Scientist: The starting design is an 88-residue minibinder against a CARD domain-containing protein from Lymphocystivirus.

The target is MRTMNDVDILFKNRVMFIGNLSLSVINGLLDRLLEVKVFTESELEYCNEELKTKSDKIRFLVDSCRNKGNIASNIFLRVLYKLDNDVFSMIKF

The binder starts as SEEKIKELIKKIKENYEKKIEKAIYDNSSKKPYFEIYLKMSERIEKLAKELGMTEEETNRLFEAFKKDFNEVLEEVEKRKKRRKKKKS

Predicted starting complex, target first:
């Protein structure tokens, strides 16, 4: 039986997020991650200005949250739940 | 304080165990468990902030919650399998 592990959930669903997250949801994630101080202003600027494609922004978001740990990954999942229930419903465990 | 944190963990555990058991009894998918998990995670974060807990204390509380949640989920799934075996 699989366990609730936020980092692992983000990794398992990485490809699905790349295929389904909208720019609007990406921006909402960035705003919330900054608000709760998981991301710095520099990380937002990097994502917004240095990453050229939506896919690259999503890769950055997912991988950065995973690297920061389970709390950052949990926040990602909670924000997704609030912002895009359709994508949230596609999550595999 | 540490004593209040331990008491709260116990109360939080009792709350979500009942919700998980109901979801399994209704033969629900794992998505309802995930929603319960995320809602409880939010409550823990808010409580840690209200209590003025350090980042290290908050991490310990969250990891303790996650461990307890996974143990409860495993136990309830075992009970569901036993009930199905008895009825079949």
């Amino acid at each position: 039986m699989r366990t609730m592990n936020d980092v692992d959930i983000l990794f398992k669903n990485r490809v699905m997020f790349i295929g389904n997250l909208s720019l609007s949801v990406i921006n909402g994630l960035l705003d919330r991650l900054l608000e709760v101080k998981v991301f710095t202003e520099s990380e937002l600027e990097y994502c917004n200005e240095e990453l050229k494609t939506k896919s690259d922004k999503i890769r950055f978001l997912v991988d950065s949250c995973r690297n920061k740990g389970n709390i950052a990954s949990n926040i990602f999942l909670r924000v997704l739940y609030k912002l895009d229930n359709d994508v949230f419903s596609m999550i595999k465990f | 304080s540490e004593e209040k944190i331990k008491e709260l963990i116990k109360k939080i555990k009792e709350n979500y165990e009942k919700k998980i058991e109901k979801a399994i009894y209704d033969n629900s998918s794992k998505k309802p468990y995930f929603e319960i998990y995320l809602k409880m995670s939010e409550r823990i974060e808010k409580l840690a902030k209200e209590l003025g807990m350090t980042e290290e204390e908050t991490n310990r509380l969250f990891e303790a919650f996650k461990k307890d949640f996974n143990e409860v989920l495993e136990e309830v799934e075992k009970r569901k399998k036993r009930r199905k075996k008895k009825k079949s």

How does it sit?

Colleague: Its second helix lays F34 and L38 against a hydrophobic target patch around L77 and F88, while E42 and E45 pair with target K82 and R78. Its third helix covers the target's N-terminus and the area around I71. All structures and outcomes here are computed, with effects coming from comparisons of predicted interfaces rather than from measurement.

Scientist: The first candidate is F34V/Y37R. Binder F34 nestles among target M4, I9, L77, F88, I91 and F93, while Y37 touches target M4 and hydrogen-bonds to D6. Does this hurt binding?

Colleague: Yes, predicted binding suffers greatly, and no reliable pose emerges. Valine is probably too short to fill that patch, though the arginine may share the blame.

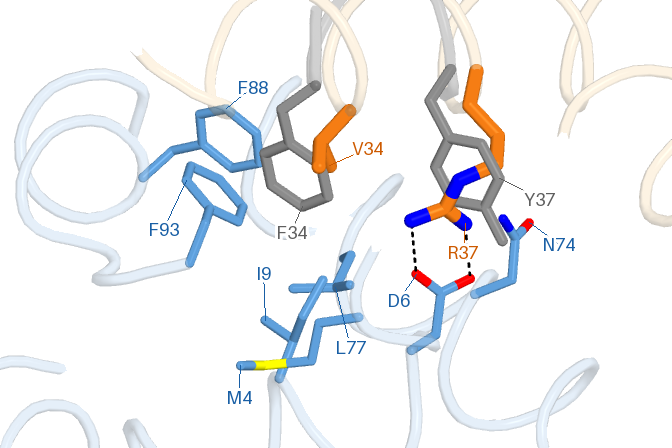
F34V/Y37R near target M4, D6, L77 and F88, with old side chains gray, new ones orange and target residues blue. Here and below, any dashes link polar atoms that lie close in one sampled model; only those that persist from model to model count as bonds in the text.

Scientist: F34R/E35Q/E77Q changes that phenylalanine again, plus E35, against target Y81 and F88, and E77, against target M1. Does it lose affinity?

Colleague: Yes, predicted affinity falls. R34 hydrogen-bonds to the target's I91 backbone but keeps only F93 of its hydrophobic partners and approaches the like-charged R2, a likely poor exchange. Q35 retains target Y81, and Q77 just grazes M1.

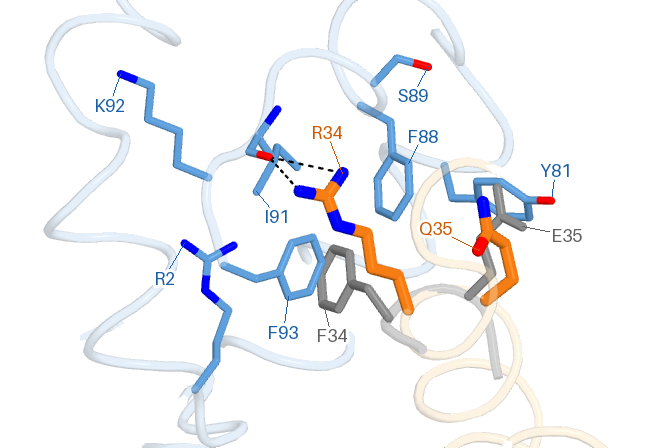
F34R/E35Q near target R2, Y81, I91 and F93.

Scientist: In K30E/F34H/Y37F, the newly mutated K30 rests on target F93. True or false: this outperforms the working design.

Colleague: False, it is predicted to do far worse. E30 forms a salt bridge with target R2, and H34 keeps most of the patch and hydrogen-bonds to D6, which F37 cannot do. Placing polar histidine among hydrophobic residues may cost more than these gains repay.

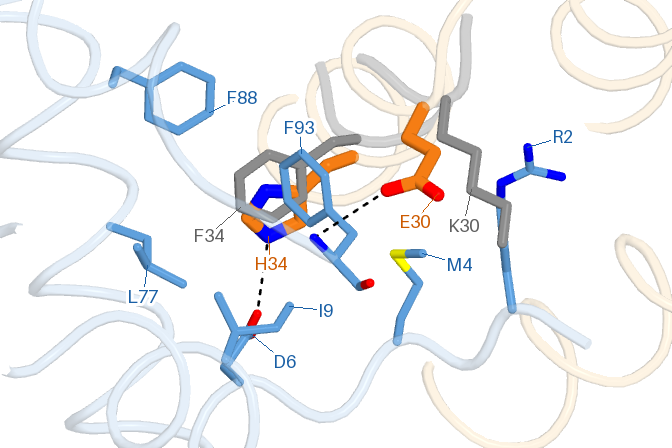
F34H/K30E near target R2, D6, L77 and F93.

Scientist: Take E63D/L73Q. Binder E63 brushes target N70, and L73 leans on target M1. Does binding rise?

Colleague: No, modelled binding falls. D63 has no lasting contact, and Q73 only skims target M4. Losing the nonpolar contact with M1 is a plausible cause.

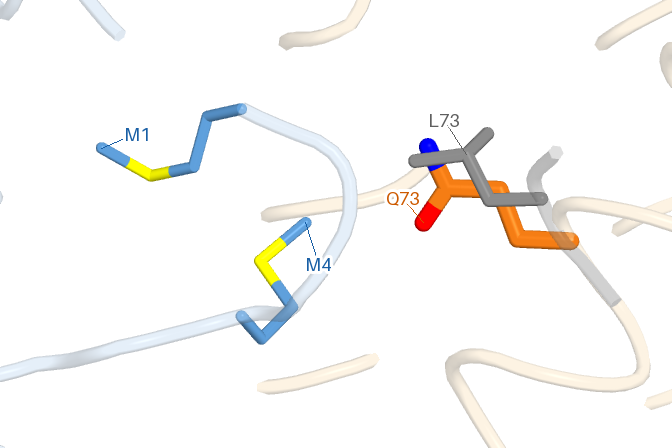
L73Q near target M1 and M4.

Scientist: K30D/K31M/K66F replaces three lysines: K30 on target F93, K31 on F88 and S89, and K66, loosely near M4, N5, D6 and N70. Is it true that this binds more poorly?

Colleague: No, it is predicted to bind more strongly and becomes the working design. D30 pairs with target R2, M31 adds F93, and F66 settles against target N70, I71 and N74. Binder E42 and E45 gain salt bridges to target R78 and R32, respectively. Less positive charge and more nonpolar contact probably help, though no mutation can be credited alone.

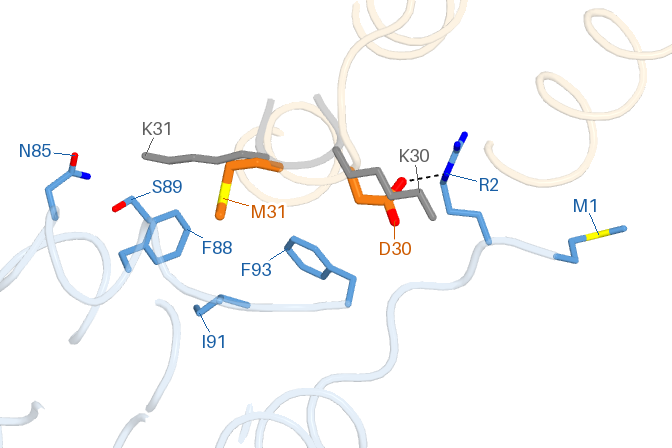
K31M/K30D near target R2, F88, S89 and F93.

Scientist: Binder S41 hydrogen-bonds to target N74, and E77 now pairs with target R2. Does S41A/E77Q hurt?

Colleague: Yes, the prediction is much worse, with no trustworthy pose. Both polar links are removed, but that need not explain so large a drop.

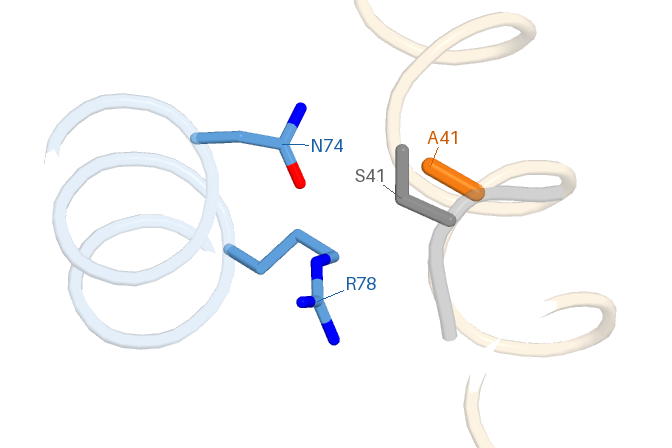
S41A near target N74 and R78.

Scientist: Y33I/E77Q alters the same glutamate along with binder Y33, which lies against target R2. Is affinity lost?

Colleague: No, predicted affinity improves, and both mutations are carried forward. I33 meets target M4, a natural partner for an aliphatic side chain, and binder E74 gains target T3. Q77 only brushes target M1 and R2, so its former salt bridge appears dispensable.

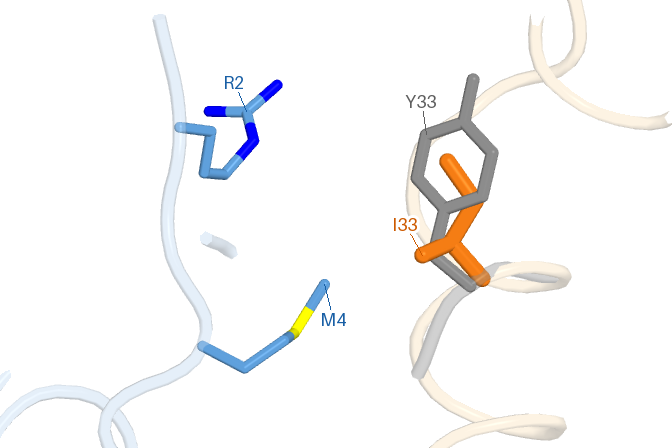
Y33I near target R2 and M4.

Scientist: Next is Y37F/F62A/K78Q. Y37 still contacts target M4 and D6, F62 covers target I71, and binder K78 has no stable partner. Would it beat the working design?

Colleague: No, it is expected to fall far short, and no dependable pose appears. Alanine may leave target I71 uncovered, but the loss of the Y37 hydroxyl confounds that reading.

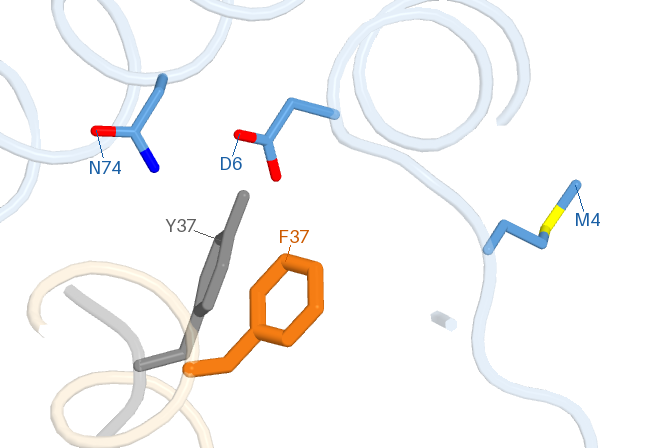
Y37F near target M4, D6 and N74.

Scientist: F34R/E45Y/F62L changes the rings on the hydrophobic patch and target I71, plus E45, which bridges target R32 and R78. Does binding rise?

Colleague: No, computed binding drops sharply, and the placement is uncertain. Putting charge in the patch while removing an acid from between arginines is plausibly a mismatch at both sites.

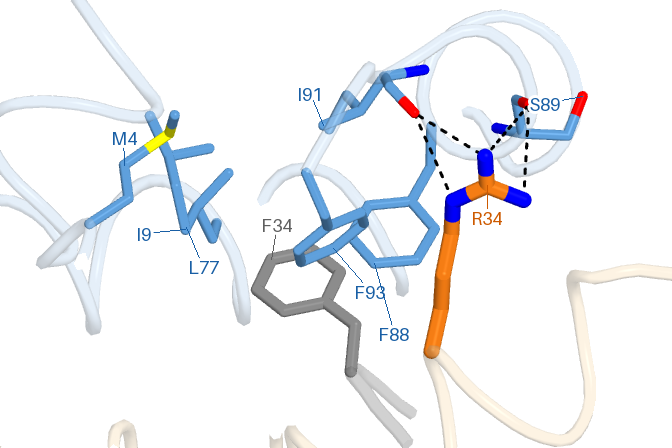
F34R near target M4, L77, F88 and F93.

Scientist: Consider M31D/Y37F/Q77E. M31 touches target F88, S89 and F93, Y37 bonds to D6, and Q77 grazes M1 and R2. Am I right to suspect weaker binding?

Colleague: Yes, it is predicted to be much weaker, without a convincing pose. Aspartate probably suits those aromatic neighbours badly, although Y37F also recurs in poor candidates.

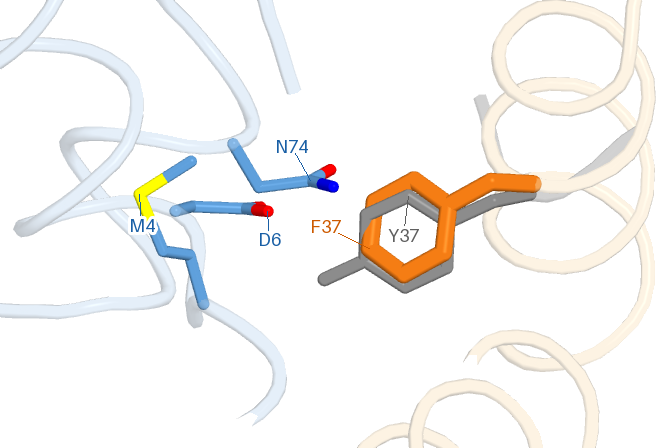
Y37F beside target M4, D6 and N74.

Scientist: E45I/N70F/Q77L replaces the acid between the target arginines, the loosely engaged Q77, and binder N70, which touches target T3 and M4 and hydrogen-bonds to the M4 backbone. Does it hurt?

Colleague: Yes, severely in the prediction, and the pose shifts. I45 only grazes the target, F70 and L77 find no steady partners, and binder I33 and F34 lose target M4. Nonpolar side chains seemingly cannot stand in for those salt bridges and that hydrogen bond.

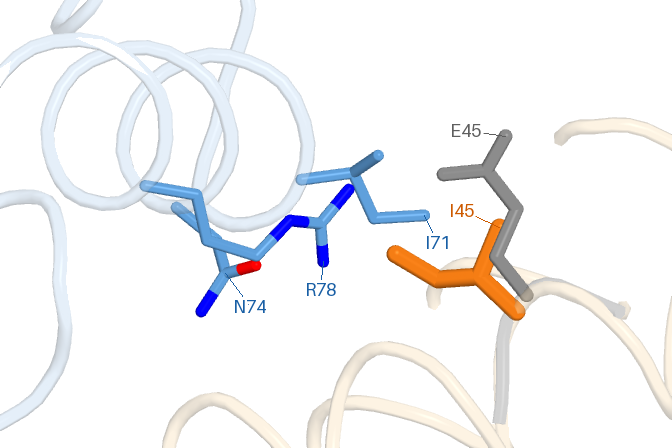
E45I near target I71, N74 and R78, with the old binder laid onto the new pose.

Scientist: In D30E/M31D/F62H, the first two old residues share target F93, M31 also meets F88 and S89, and F62 covers I71. Does affinity drop?

Colleague: Yes, predicted affinity drops steeply, and the complex cannot be modelled with confidence. D31 and H62 both bring polarity to nonpolar contacts, a likely penalty.

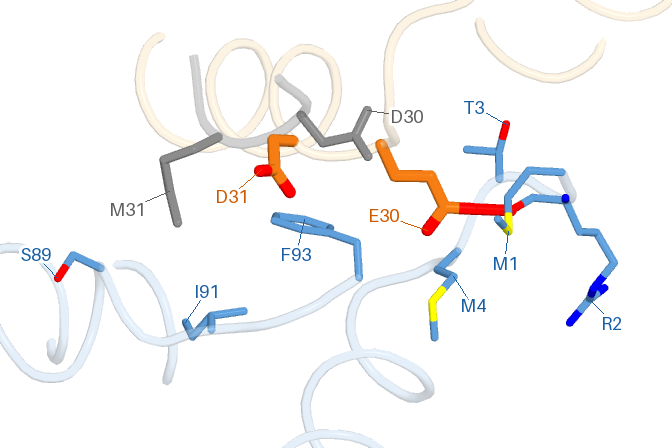
D30E/M31D near target R2, S89 and F93.

Scientist: F34Y/N70L adds a hydroxyl to the ring in the patch and replaces the asparagine bonded to the target's M4 backbone. True or false: it outperforms the working design.

Colleague: False, it is predicted to underperform. Y34 hydrogen-bonds to target D6 but loses L77 and I91, while L70 touches M4 without the backbone bond. Either loss could be responsible.

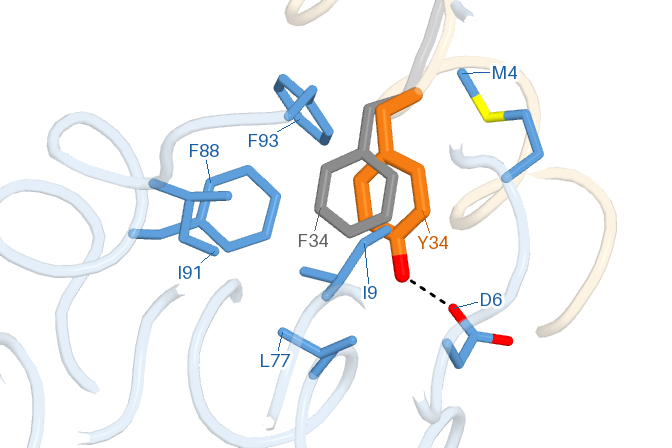
F34Y near target D6, L77, F88 and I91.

Scientist: With E35I/S41G, binder E35 starts against target Y81 and F88, and S41 bonded to N74. Does binding rise?

Colleague: No, predicted binding stays about level, so neither is kept. I35 touches both rings, G41 skims target N74 and R78, and binder F62 picks up target N74 as F66 loses it. The serine's hydrogen bond is apparently not essential here.

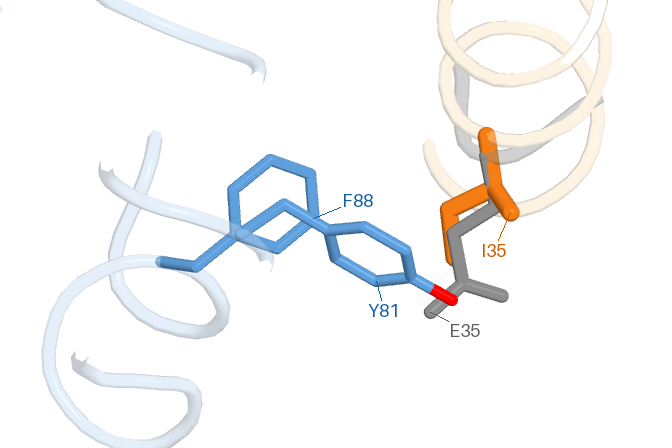
E35I near target Y81 and F88.

Scientist: S41L/E45Y/N59F enlarges the serine by target N74, the acid by R32 and R78, and binder N59, which touches target I71. Is this a poorer binder?

Colleague: Yes, far poorer by prediction, with no credible pose. The added bulk may crowd the interface, and tyrosine cannot supply the negative charge.

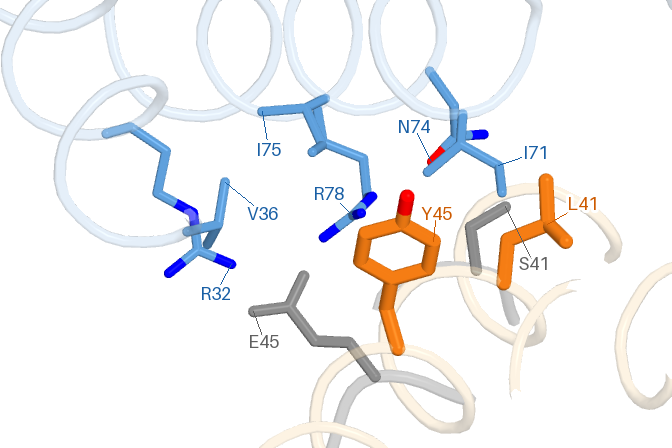
E45Y/S41L near target R32, N74 and R78, with the variant laid onto the earlier design's pose.

Scientist: E35T/E74R changes the glutamates lying against target Y81 and F88 and against target T3. Does that hurt?

Colleague: No, modelled binding is essentially unchanged, and the working design stays. T35 keeps only target Y81, and R74 has no persistent contact, suggesting that neither glutamate contributes much.

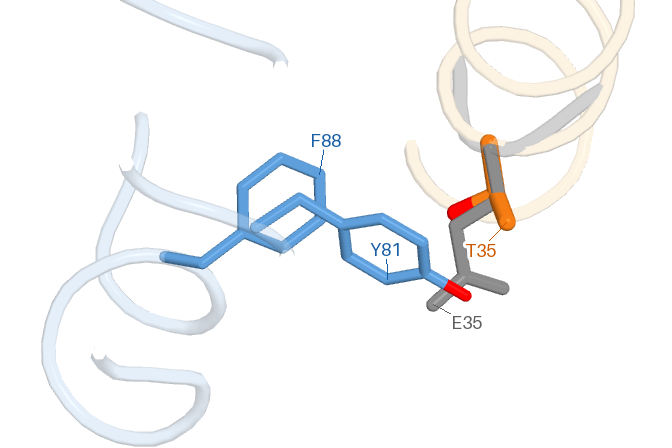
E35T near target Y81 and F88.

Scientist: F34Q/E74M replaces the ring in the patch and that glutamate on target T3. Does it lose affinity?

Colleague: Yes, a great deal of predicted affinity. M74 keeps target T3, but Q34 retains only F93. Binder D30 and M31 lose target F93, and I33 loses M4, so the phenylalanine probably helps seat its neighbours too.

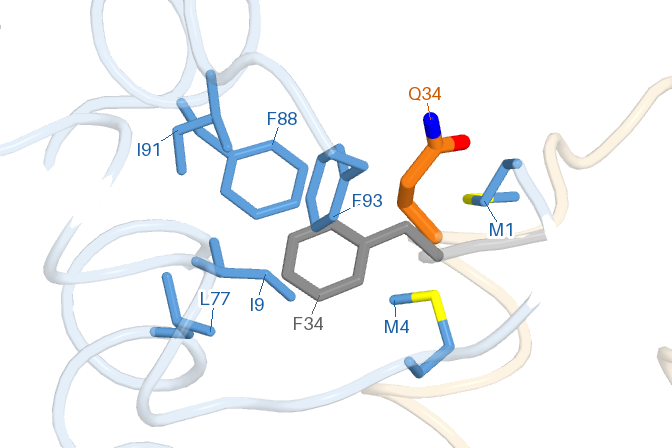
F34Q near target M4, L77, F88 and F93.

Scientist: Now E35I/Y37N/E42D. E35 lies on target Y81 and F88, Y37 touches M4 and bonds to D6, and E42 bridges R78 and K82. Would it outperform the working design?

Colleague: Yes, it is predicted to, and all three are adopted. I35 keeps both rings, N37 only brushes target M4 and N74, and D42 keeps the R78 bridge. Binder S41 and E63 gain target R78 and I71, respectively, so smaller side chains may allow a closer fit. The bond to target D6 is evidently optional, leaving the role of Y37F in earlier losses unclear.

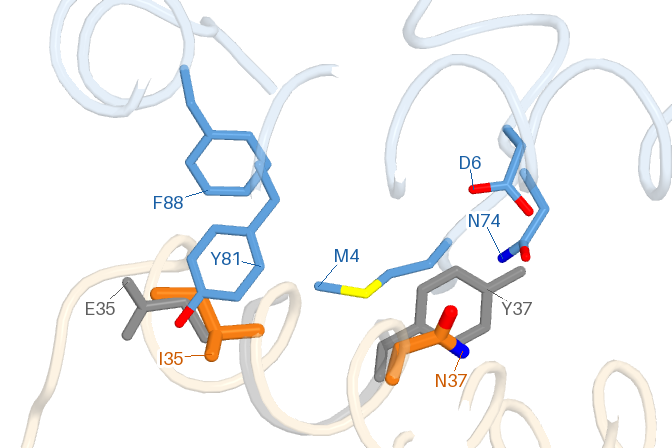
Y37N/E35I near target M4, D6, Y81 and F88.

Scientist: In M31L/F69M, M31 contacts target F88, S89 and F93, while binder F69 just grazes M4. Does binding rise?

Colleague: No, computed binding falls a long way. L31 keeps the same partners, and M69 loses only a marginal one, so the contacts do not explain the result.

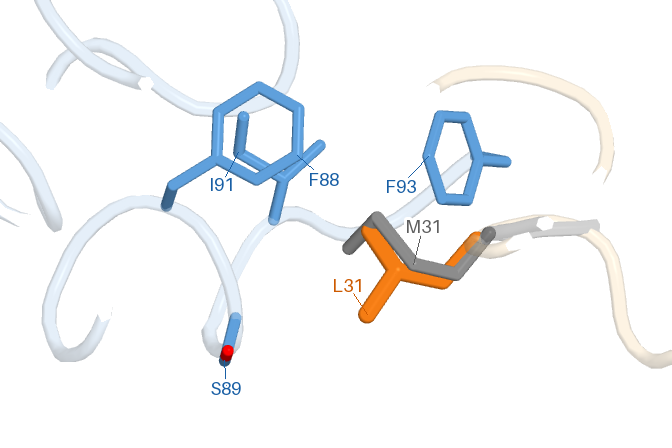
M31L near target F88, S89 and F93.

Scientist: Which design is best overall?

Colleague: The one carrying K30D/K31M/Y33I/E35I/Y37N/E42D/K66F/E77Q, which has a confidently modelled interface and is predicted to bind far better than the start.

Its sequence is SEEKIKELIKKIKENYEKKIEKAIYDNSSDMPIFIINLKMSDRIEKLAKELGMTEEETNRLFEAFFKDFNEVLEEVQKRKKRRKKKKS

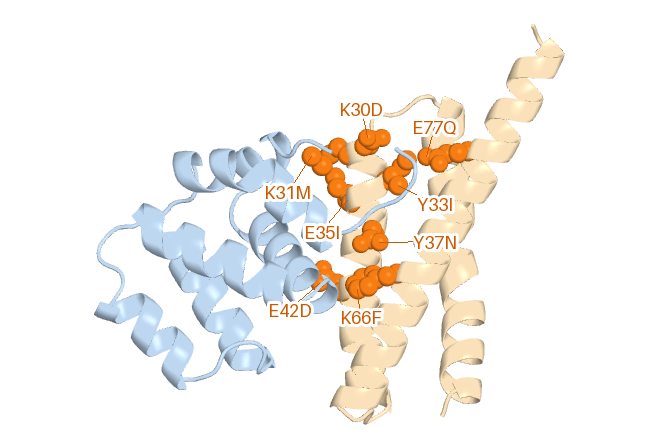
The whole final complex, with the target pale blue, the binder pale orange and side chains that differ from the start as orange spheres.

Scientist: What does this target want from a binder?

Colleague: The predictions favor phenylalanine at binder position 34, in the patch formed by target M4, I9, L77, F88 and F93, surrounded by nonpolar M31, I33, I35 and L38. They favor acids at 42 and 45 facing the target's arginines, phenylalanines at 62 and 66 over target I71, and asparagine at 70 to bond with the target's M4 backbone. Binder positions 35 and 74 look tolerant, and 37 can be small and polar.

They disfavor replacing binder F34 or F62, putting an acid at 31, adding bulk at 41, or removing the charge at 45. Even conservative changes to M31 and F69 together fare badly. Since every candidate combines mutations, these preferences are inferred from patterns across candidates, and none is established in isolation.